# Antibody swaps against a Fusobacterium GIY-YIG protein

The target is a GIY-YIG domain-containing protein from Fusobacterium.

Target sequence: MKYYVYFLRCEDDSIYIGISRNVEKRFQEHLEKKGAKYTKSHPVTKILFSMACESKSEALKLEYFFKSWTKKQKEKFLQKASEEWGRSLYQRKKWEAKEERKKYKKRIDRFSIL

Starting antibody Fv, with heavy (HC) and light (LC) chains each numbered sequentially: VH: QVQLVQSGAEVKKPGSSVKVSCKASGGSISKMGFSWVRQAPGQGLEWMGWISTRFWADNYAQKFQGRVIITADESSNTAYMELNSLKSEDTAVYYCAKDLDDDPSSLASPVEGIMGIWGQGTMVTVSS VL: DIVLTQTPLSLPVSLGDQASISCRSSQSLLGRDGDTYLHWYLQKPGQSPKLLIYKVSNRYSGVPDRFSGSGSGTDFTLKISRVEAEDLGVYFCSQSFNVRVPTFGAGTKLELK

All structures and outcomes here are computed predictions, plausible but unconfirmed by measurement.

## CDR-H2, CDR-H3 and CDR-L1

What happens with P to E at HC position 110 and R to Y at LC position 32?

Predicted affinity falls sharply. In the starting design, HC P110 lies against target K61, L62 and F65, while LC R32 forms a salt bridge with target E63. The candidate has no reliable bound structure. A charge beside that hydrophobic surface may be costly, or proline may help shape CDR-H3. The starting design remains the running best.

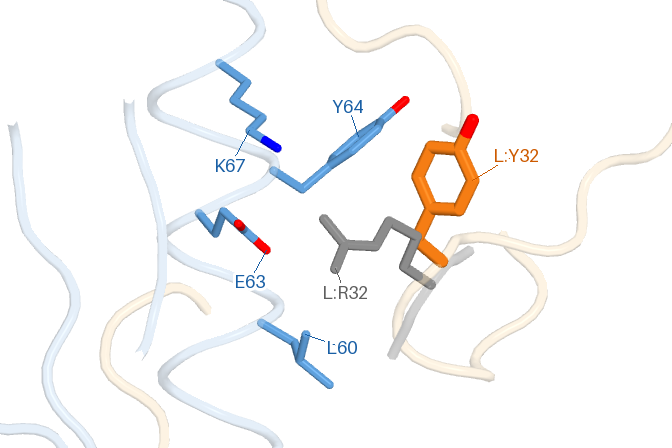
R to Y at LC position 32, overlaid on the earlier pose, with the old side chain gray, the new one orange and target L60, E63, Y64 and K67 blue. Here and below, any dashes link polar atoms that lie close in one sampled model; the description keeps to bonds found in a majority of the models.

How does F to N at HC position 55 fare alongside D to S at LC position 35?

The predicted loss is large. HC F55, in CDR-H2, nestles among target L62, F65, F66, W69 and F77, whereas LC D35 only grazes target K61. The candidate cannot be placed with confidence, but a small polar amide seems a poor match for that oily cluster.

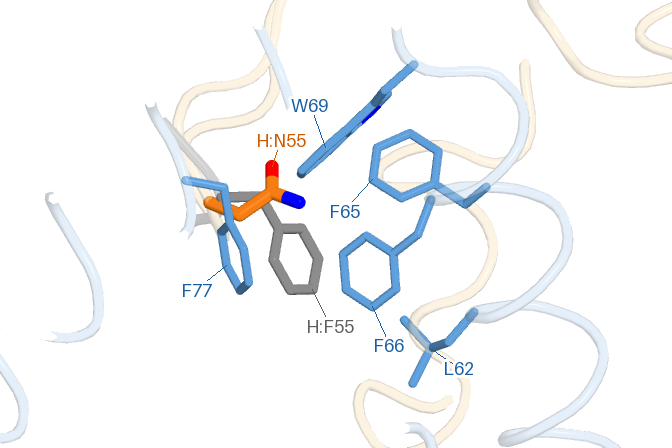
F to N at HC position 55, overlaid on the earlier pose, with target L62, F65, F66, W69 and F77.

What follows from W to A at HC position 56 and V to L at HC position 111?

This is a much poorer predicted binder. HC W56 spreads across target F77, K80, A81 and E84, and HC V111 meets target F65. The new contacts are uncertain. Alanine probably gives up the ring's broad packing, though leucine could also crowd its site.

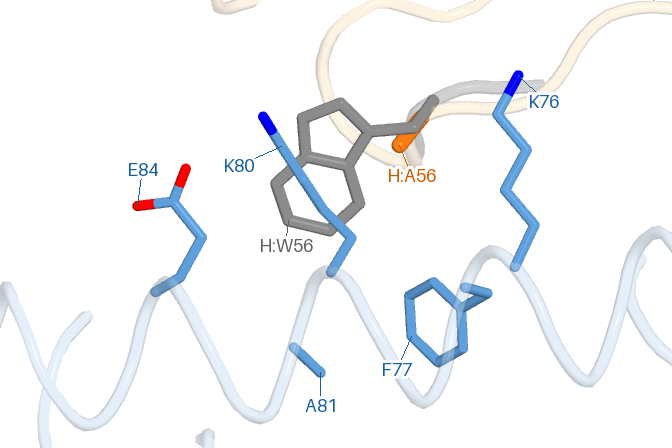
W to A at HC position 56, with target K76, F77, K80, A81 and E84.

What is the effect of F to M at HC position 55 with D to W at LC position 33?

The predicted effect is strongly negative, and no dependable pose emerges. Methionine is hydrophobic but lacks the flat ring that HC F55 sets into the target's aromatic cluster. Tryptophan may also be too bulky where LC D33 rests on target L60 and K61. Either swap could be responsible.

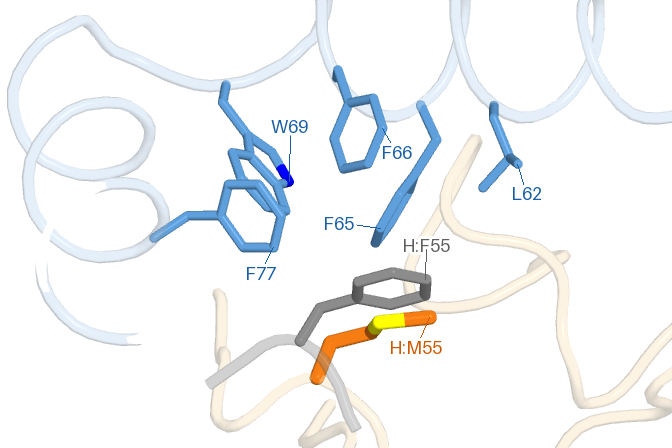
F to M at HC position 55, overlaid on the earlier pose, with target L62, F65, F66, W69 and F77.

## The light-chain loops and the middle of CDR-H3

How does a candidate with L to G at HC position 107 and R to K at LC position 32 compare?

Predicted affinity is about level, and the starting design stays. Glycine gives up HC L107's faint contact with target R110 and F111. LC K32 loses the salt bridge to target E63 and merely brushes target L60. Elsewhere, HC P110 loses its packing while LC V99 settles on target F65. Either the lost contacts matter little or the new one compensates.

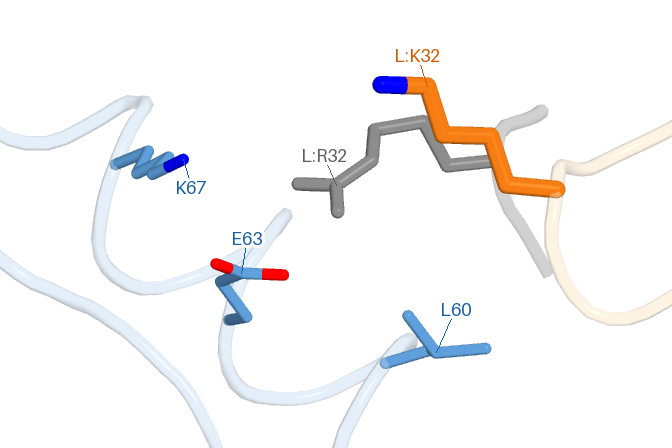
R to K at LC position 32, with target L60, E63 and K67.

What comes of G to R at LC position 31 together with R to N at LC position 32?

Predicted affinity rises, making this the running best. LC G31 has no stable contact, but R31 lies against target Y64, and arginine's long, flat-tipped side chain generally suits an aromatic face. LC N32 trades the bridge to target E63 for a light touch on target L60, and HC A108 gains packing on target E58. The new packing plausibly explains the gain, though neither swap is tested alone. Both carry forward.

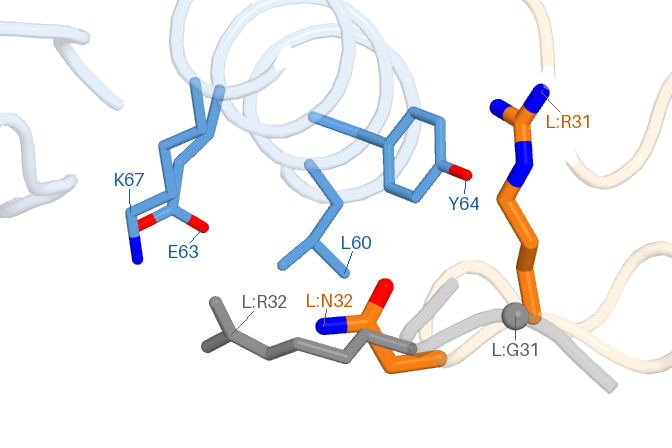
G to R at LC position 31 and R to N at LC position 32, with target L60, E63, Y64 and K67.

In CDR-L3, what do V to S at LC position 99 and R to L at LC position 100 do?

They make little predicted difference and are not kept. LC V99 packs against target Y64, while serine only skims target Y64 and F65. LC L100 still meets target S68 but lacks arginine's hydrogen bond to its backbone, and HC L107 loses packing on target F111. This edge appears to tolerate some change.

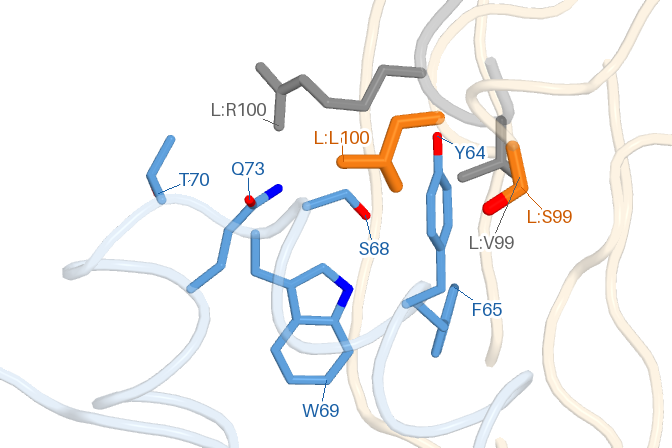
V to S at LC position 99 and R to L at LC position 100, with target Y64, F65 and S68.

## CDR-H2 and the loops around it

Where do A to N at HC position 57 and V to T at LC position 99 lead?

They bring a large predicted loss, with no trustworthy pose. In the running best, HC A57 sits on target W69 and LC V99 on target Y64. Since serine is tolerated at LC position 99, suspicion falls more on placing polar asparagine beside the target's tryptophan.

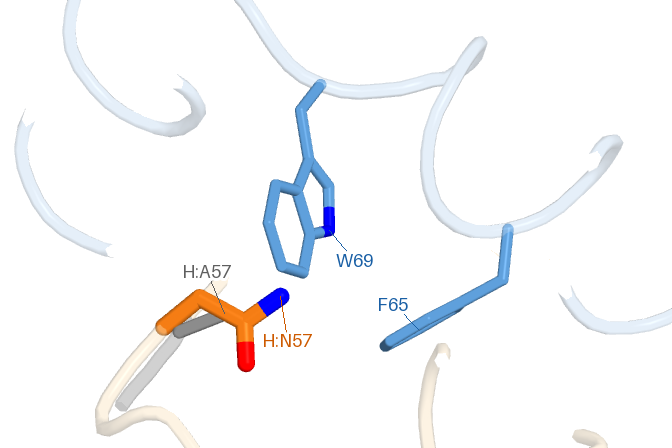
A to N at HC position 57, overlaid on the earlier pose, with target F65 and W69.

What about W to I at HC position 50 plus R to Y at LC position 100?

Predicted affinity drops steeply. HC W50 leans on target F65, and LC R100 hydrogen-bonds to the backbone of target S68. The model cannot settle where their replacements sit. Isoleucine may fall short of target F65, or a rigid tyrosine may fit poorly where arginine and leucine are both accepted.

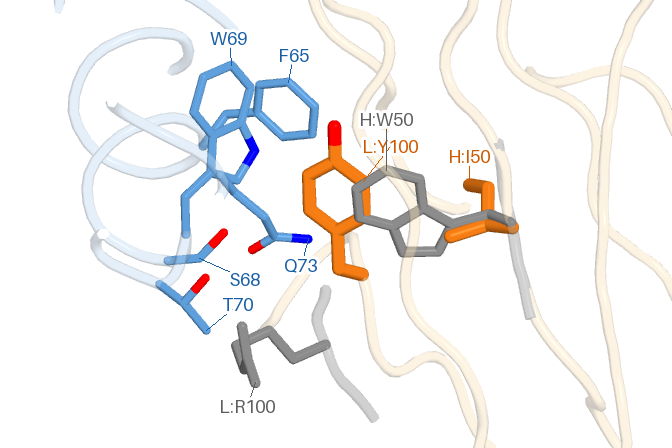
W to I at HC position 50 and R to Y at LC position 100, overlaid on the earlier pose, with target F65, S68 and Q73.

How do S to V at HC position 52 and F to Q at HC position 55 affect the design?

It becomes a far poorer predicted binder, without a credible bound arrangement. HC S52 only just reaches target F65, while HC F55 fills the hydrophobic cluster. Polar glutamine probably suits that cluster badly, although branched valine could disturb the loop too.

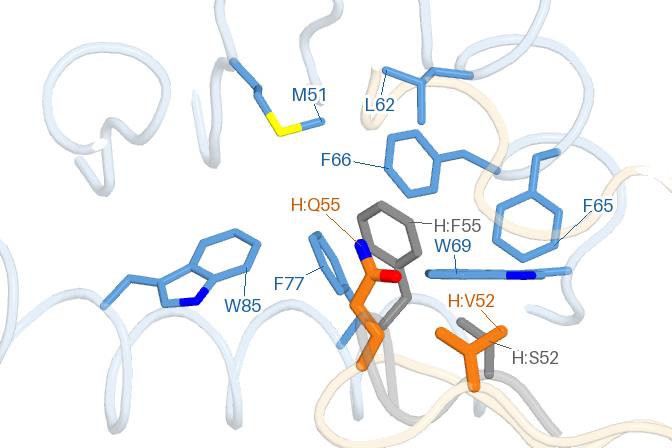
S to V at HC position 52 and F to Q at HC position 55, overlaid on the earlier pose, with target L62, F65, F66, W69 and F77.

What results from R to I at HC position 54 and D to E at LC position 33?

The predicted effect is heavily negative. HC R54 grazes target W85, and LC D33 rests on target L60 and K61. With no reliable structure for the candidate, these modest contacts do not explain so large a fall.

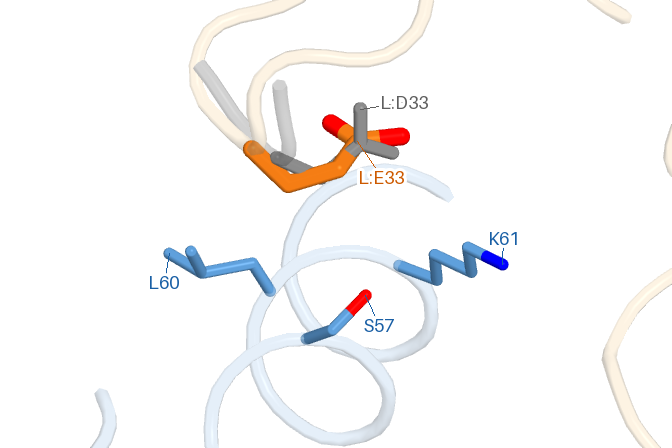
D to E at LC position 33, overlaid on the earlier pose, with target S57, L60 and K61.

How does W to F at HC position 56 perform with N to I at LC position 98?

Predicted affinity falls a long way, and the pose is unresolved. In the running best, HC W56 covers target F77, K80, A81, E84 and W85 and makes a backbone hydrogen bond with target K76. LC N98 scarcely meets target Y64. The alanine and phenylalanine candidates together suggest that HC position 56 needs the larger ring, though each carries a second swap.

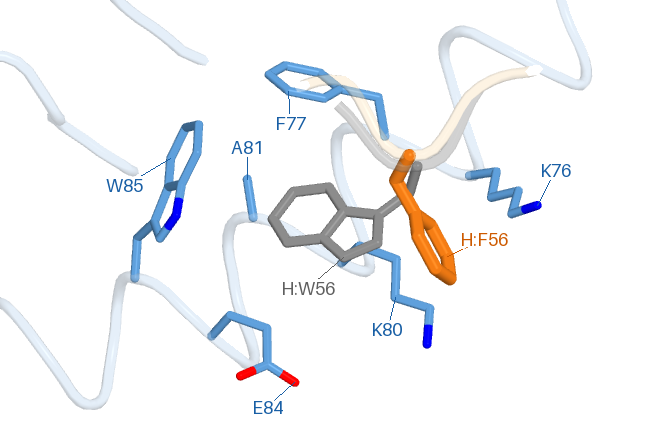
W to F at HC position 56, overlaid on the earlier pose, with target K76, F77, K80, A81, E84 and W85.

What happens when F to V at HC position 55 accompanies S to Q at HC position 105?

A large predicted loss follows, again with uncertain placement. HC S105 has only a glancing contact with target R107, so the likelier cause is that valine is too short to span the cluster around target F65, F66 and W69 as HC F55 does.

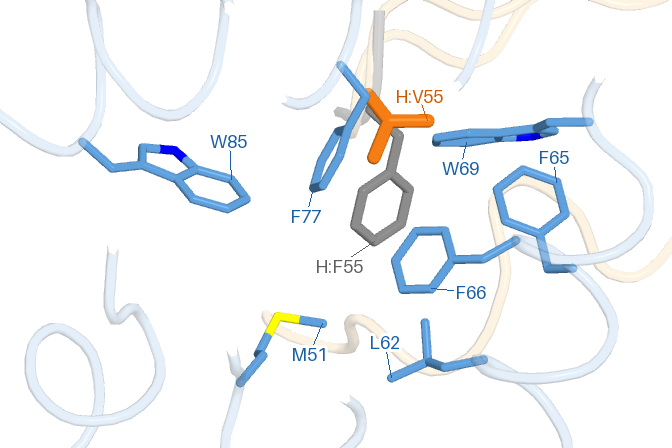
F to V at HC position 55, overlaid on the earlier pose, with target L62, F65, F66, W69 and F77.

## The target surface from E58 to F77

What do A to V at HC position 57 and E to D at HC position 112 produce?

They produce a predicted gain, and both enter the running best. HC V57 keeps alanine's contact with target W69 and also reaches target Q73. HC E112, bridged to target K61 at the start, hardly touches it by this stage, and the shorter D112 restores the salt bridge. LC R100 also gains a hydrogen bond to target Q73. Fuller packing and a better-placed charge may both contribute.

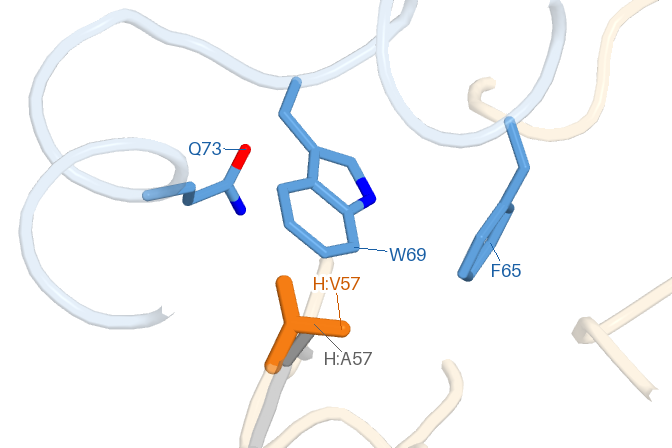
A to V at HC position 57, with target F65, W69 and Q73.

How do N to R at LC position 32 and F to K at LC position 97 turn out?

The predicted effect is roughly neutral, so the running best holds. Where LC N32 brushes target L60 and E63, arginine regains the bridge to E63 but approaches the like charge of target K67, which may cancel the benefit. LC K97 keeps the backbone hydrogen bond to target Y64, LC V99 adds one, and LC D33 loses packing on target L60.

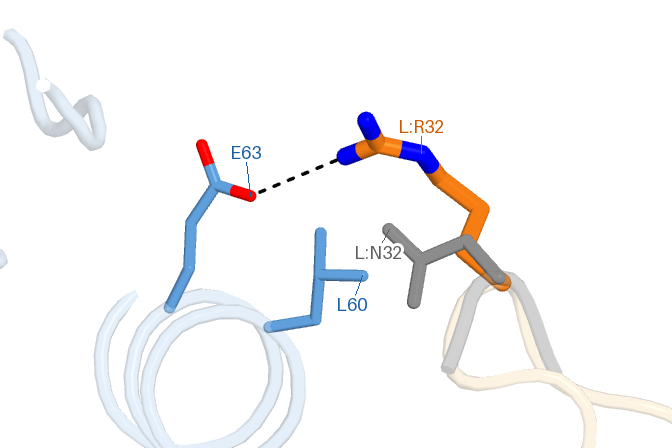
N to R at LC position 32, with target L60 and E63.

What is the outcome of S to T at HC position 52 with F to L at LC position 97?

This candidate is a much poorer predicted binder. HC T52 presses on target F65, which serine only grazes, and LC L97 retains the backbone bond to target Y64. HC D58 gains a salt bridge to target K76 and HC N59 a hydrogen bond to target Q73, while HC W56 loses target W85. These contacts do not readily explain the loss, though a branched residue at HC position 52 might shift CDR-H2 unfavorably.

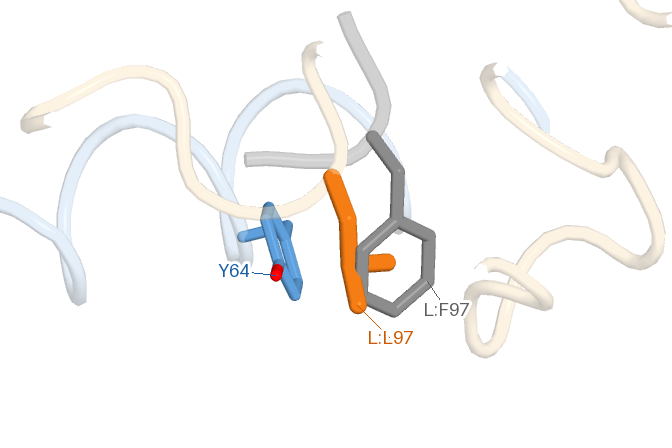
F to L at LC position 97, with target Y64.

How does F to W at HC position 55 fare with A to Y at HC position 108?

Predicted affinity falls, though less than with the other swaps at HC position 55. HC W55 keeps phenylalanine's partners and adds target M51, while HC Y108 holds target L62 but loses alanine's contact with target E58. An aromatic ring seems to preserve the packing, but extra bulk at either site may strain the fit.

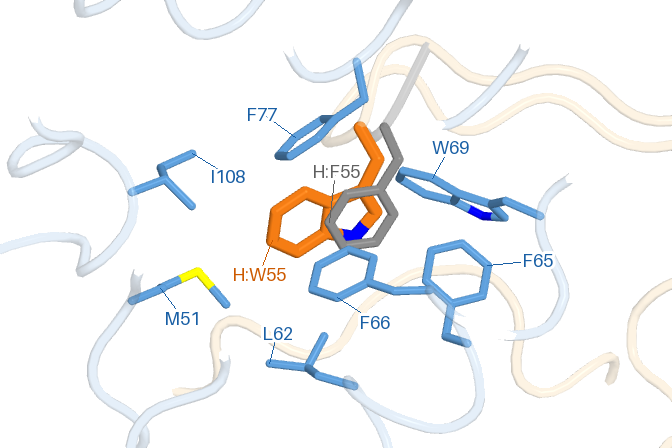
F to W at HC position 55, with target M51, L62, F65, F66, W69 and F77.

## The interface as a whole

The overall best combines G to R at LC position 31, R to N at LC position 32, A to V at HC position 57 and E to D at HC position 112. It is a far better predicted binder than the start, with moderate confidence in its modelled interface.

Final sequence: VH: QVQLVQSGAEVKKPGSSVKVSCKASGGSISKMGFSWVRQAPGQGLEWMGWISTRFWVDNYAQKFQGRVIITADESSNTAYMELNSLKSEDTAVYYCAKDLDDDPSSLASPVDGIMGIWGQGTMVTVSS VL: DIVLTQTPLSLPVSLGDQASISCRSSQSLLRNDGDTYLHWYLQKPGQSPKLLIYKVSNRYSGVPDRFSGSGSGTDFTLKISRVEAEDLGVYFCSQSFNVRVPTFGAGTKLELK

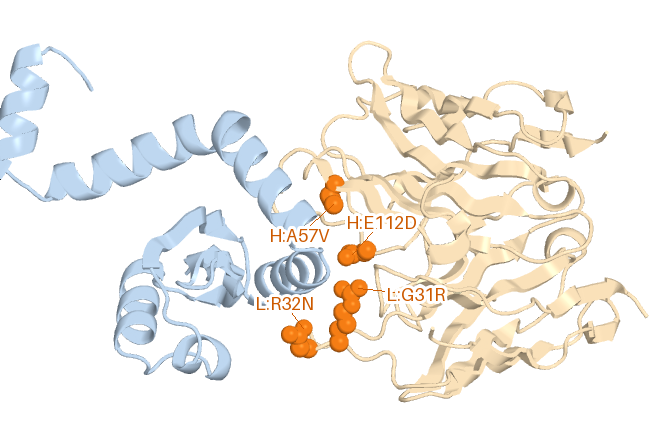
The final complex, with the target pale blue, the binder pale orange and side chains that differ from the start as orange spheres.

The predictions favor an aromatic core in CDR-H2: HC F55 among target L62, F65, F66, W69 and F77, HC W56 along the target helix from F77 to W85, and HC W50 on target F65. Around it, they favor compact nonpolar residues at HC positions 57, 108, 110 and 111, aspartate at HC position 112 facing target K61, and arginine at LC position 31 against target Y64. A salt bridge to target E63 appears optional.

Because the swaps come in pairs, the warnings are inferences. The predictions argue against polar or non-aromatic residues at HC position 55, a smaller side chain at HC position 56, branching at HC position 52, asparagine at HC position 57 and enlarging LC D33.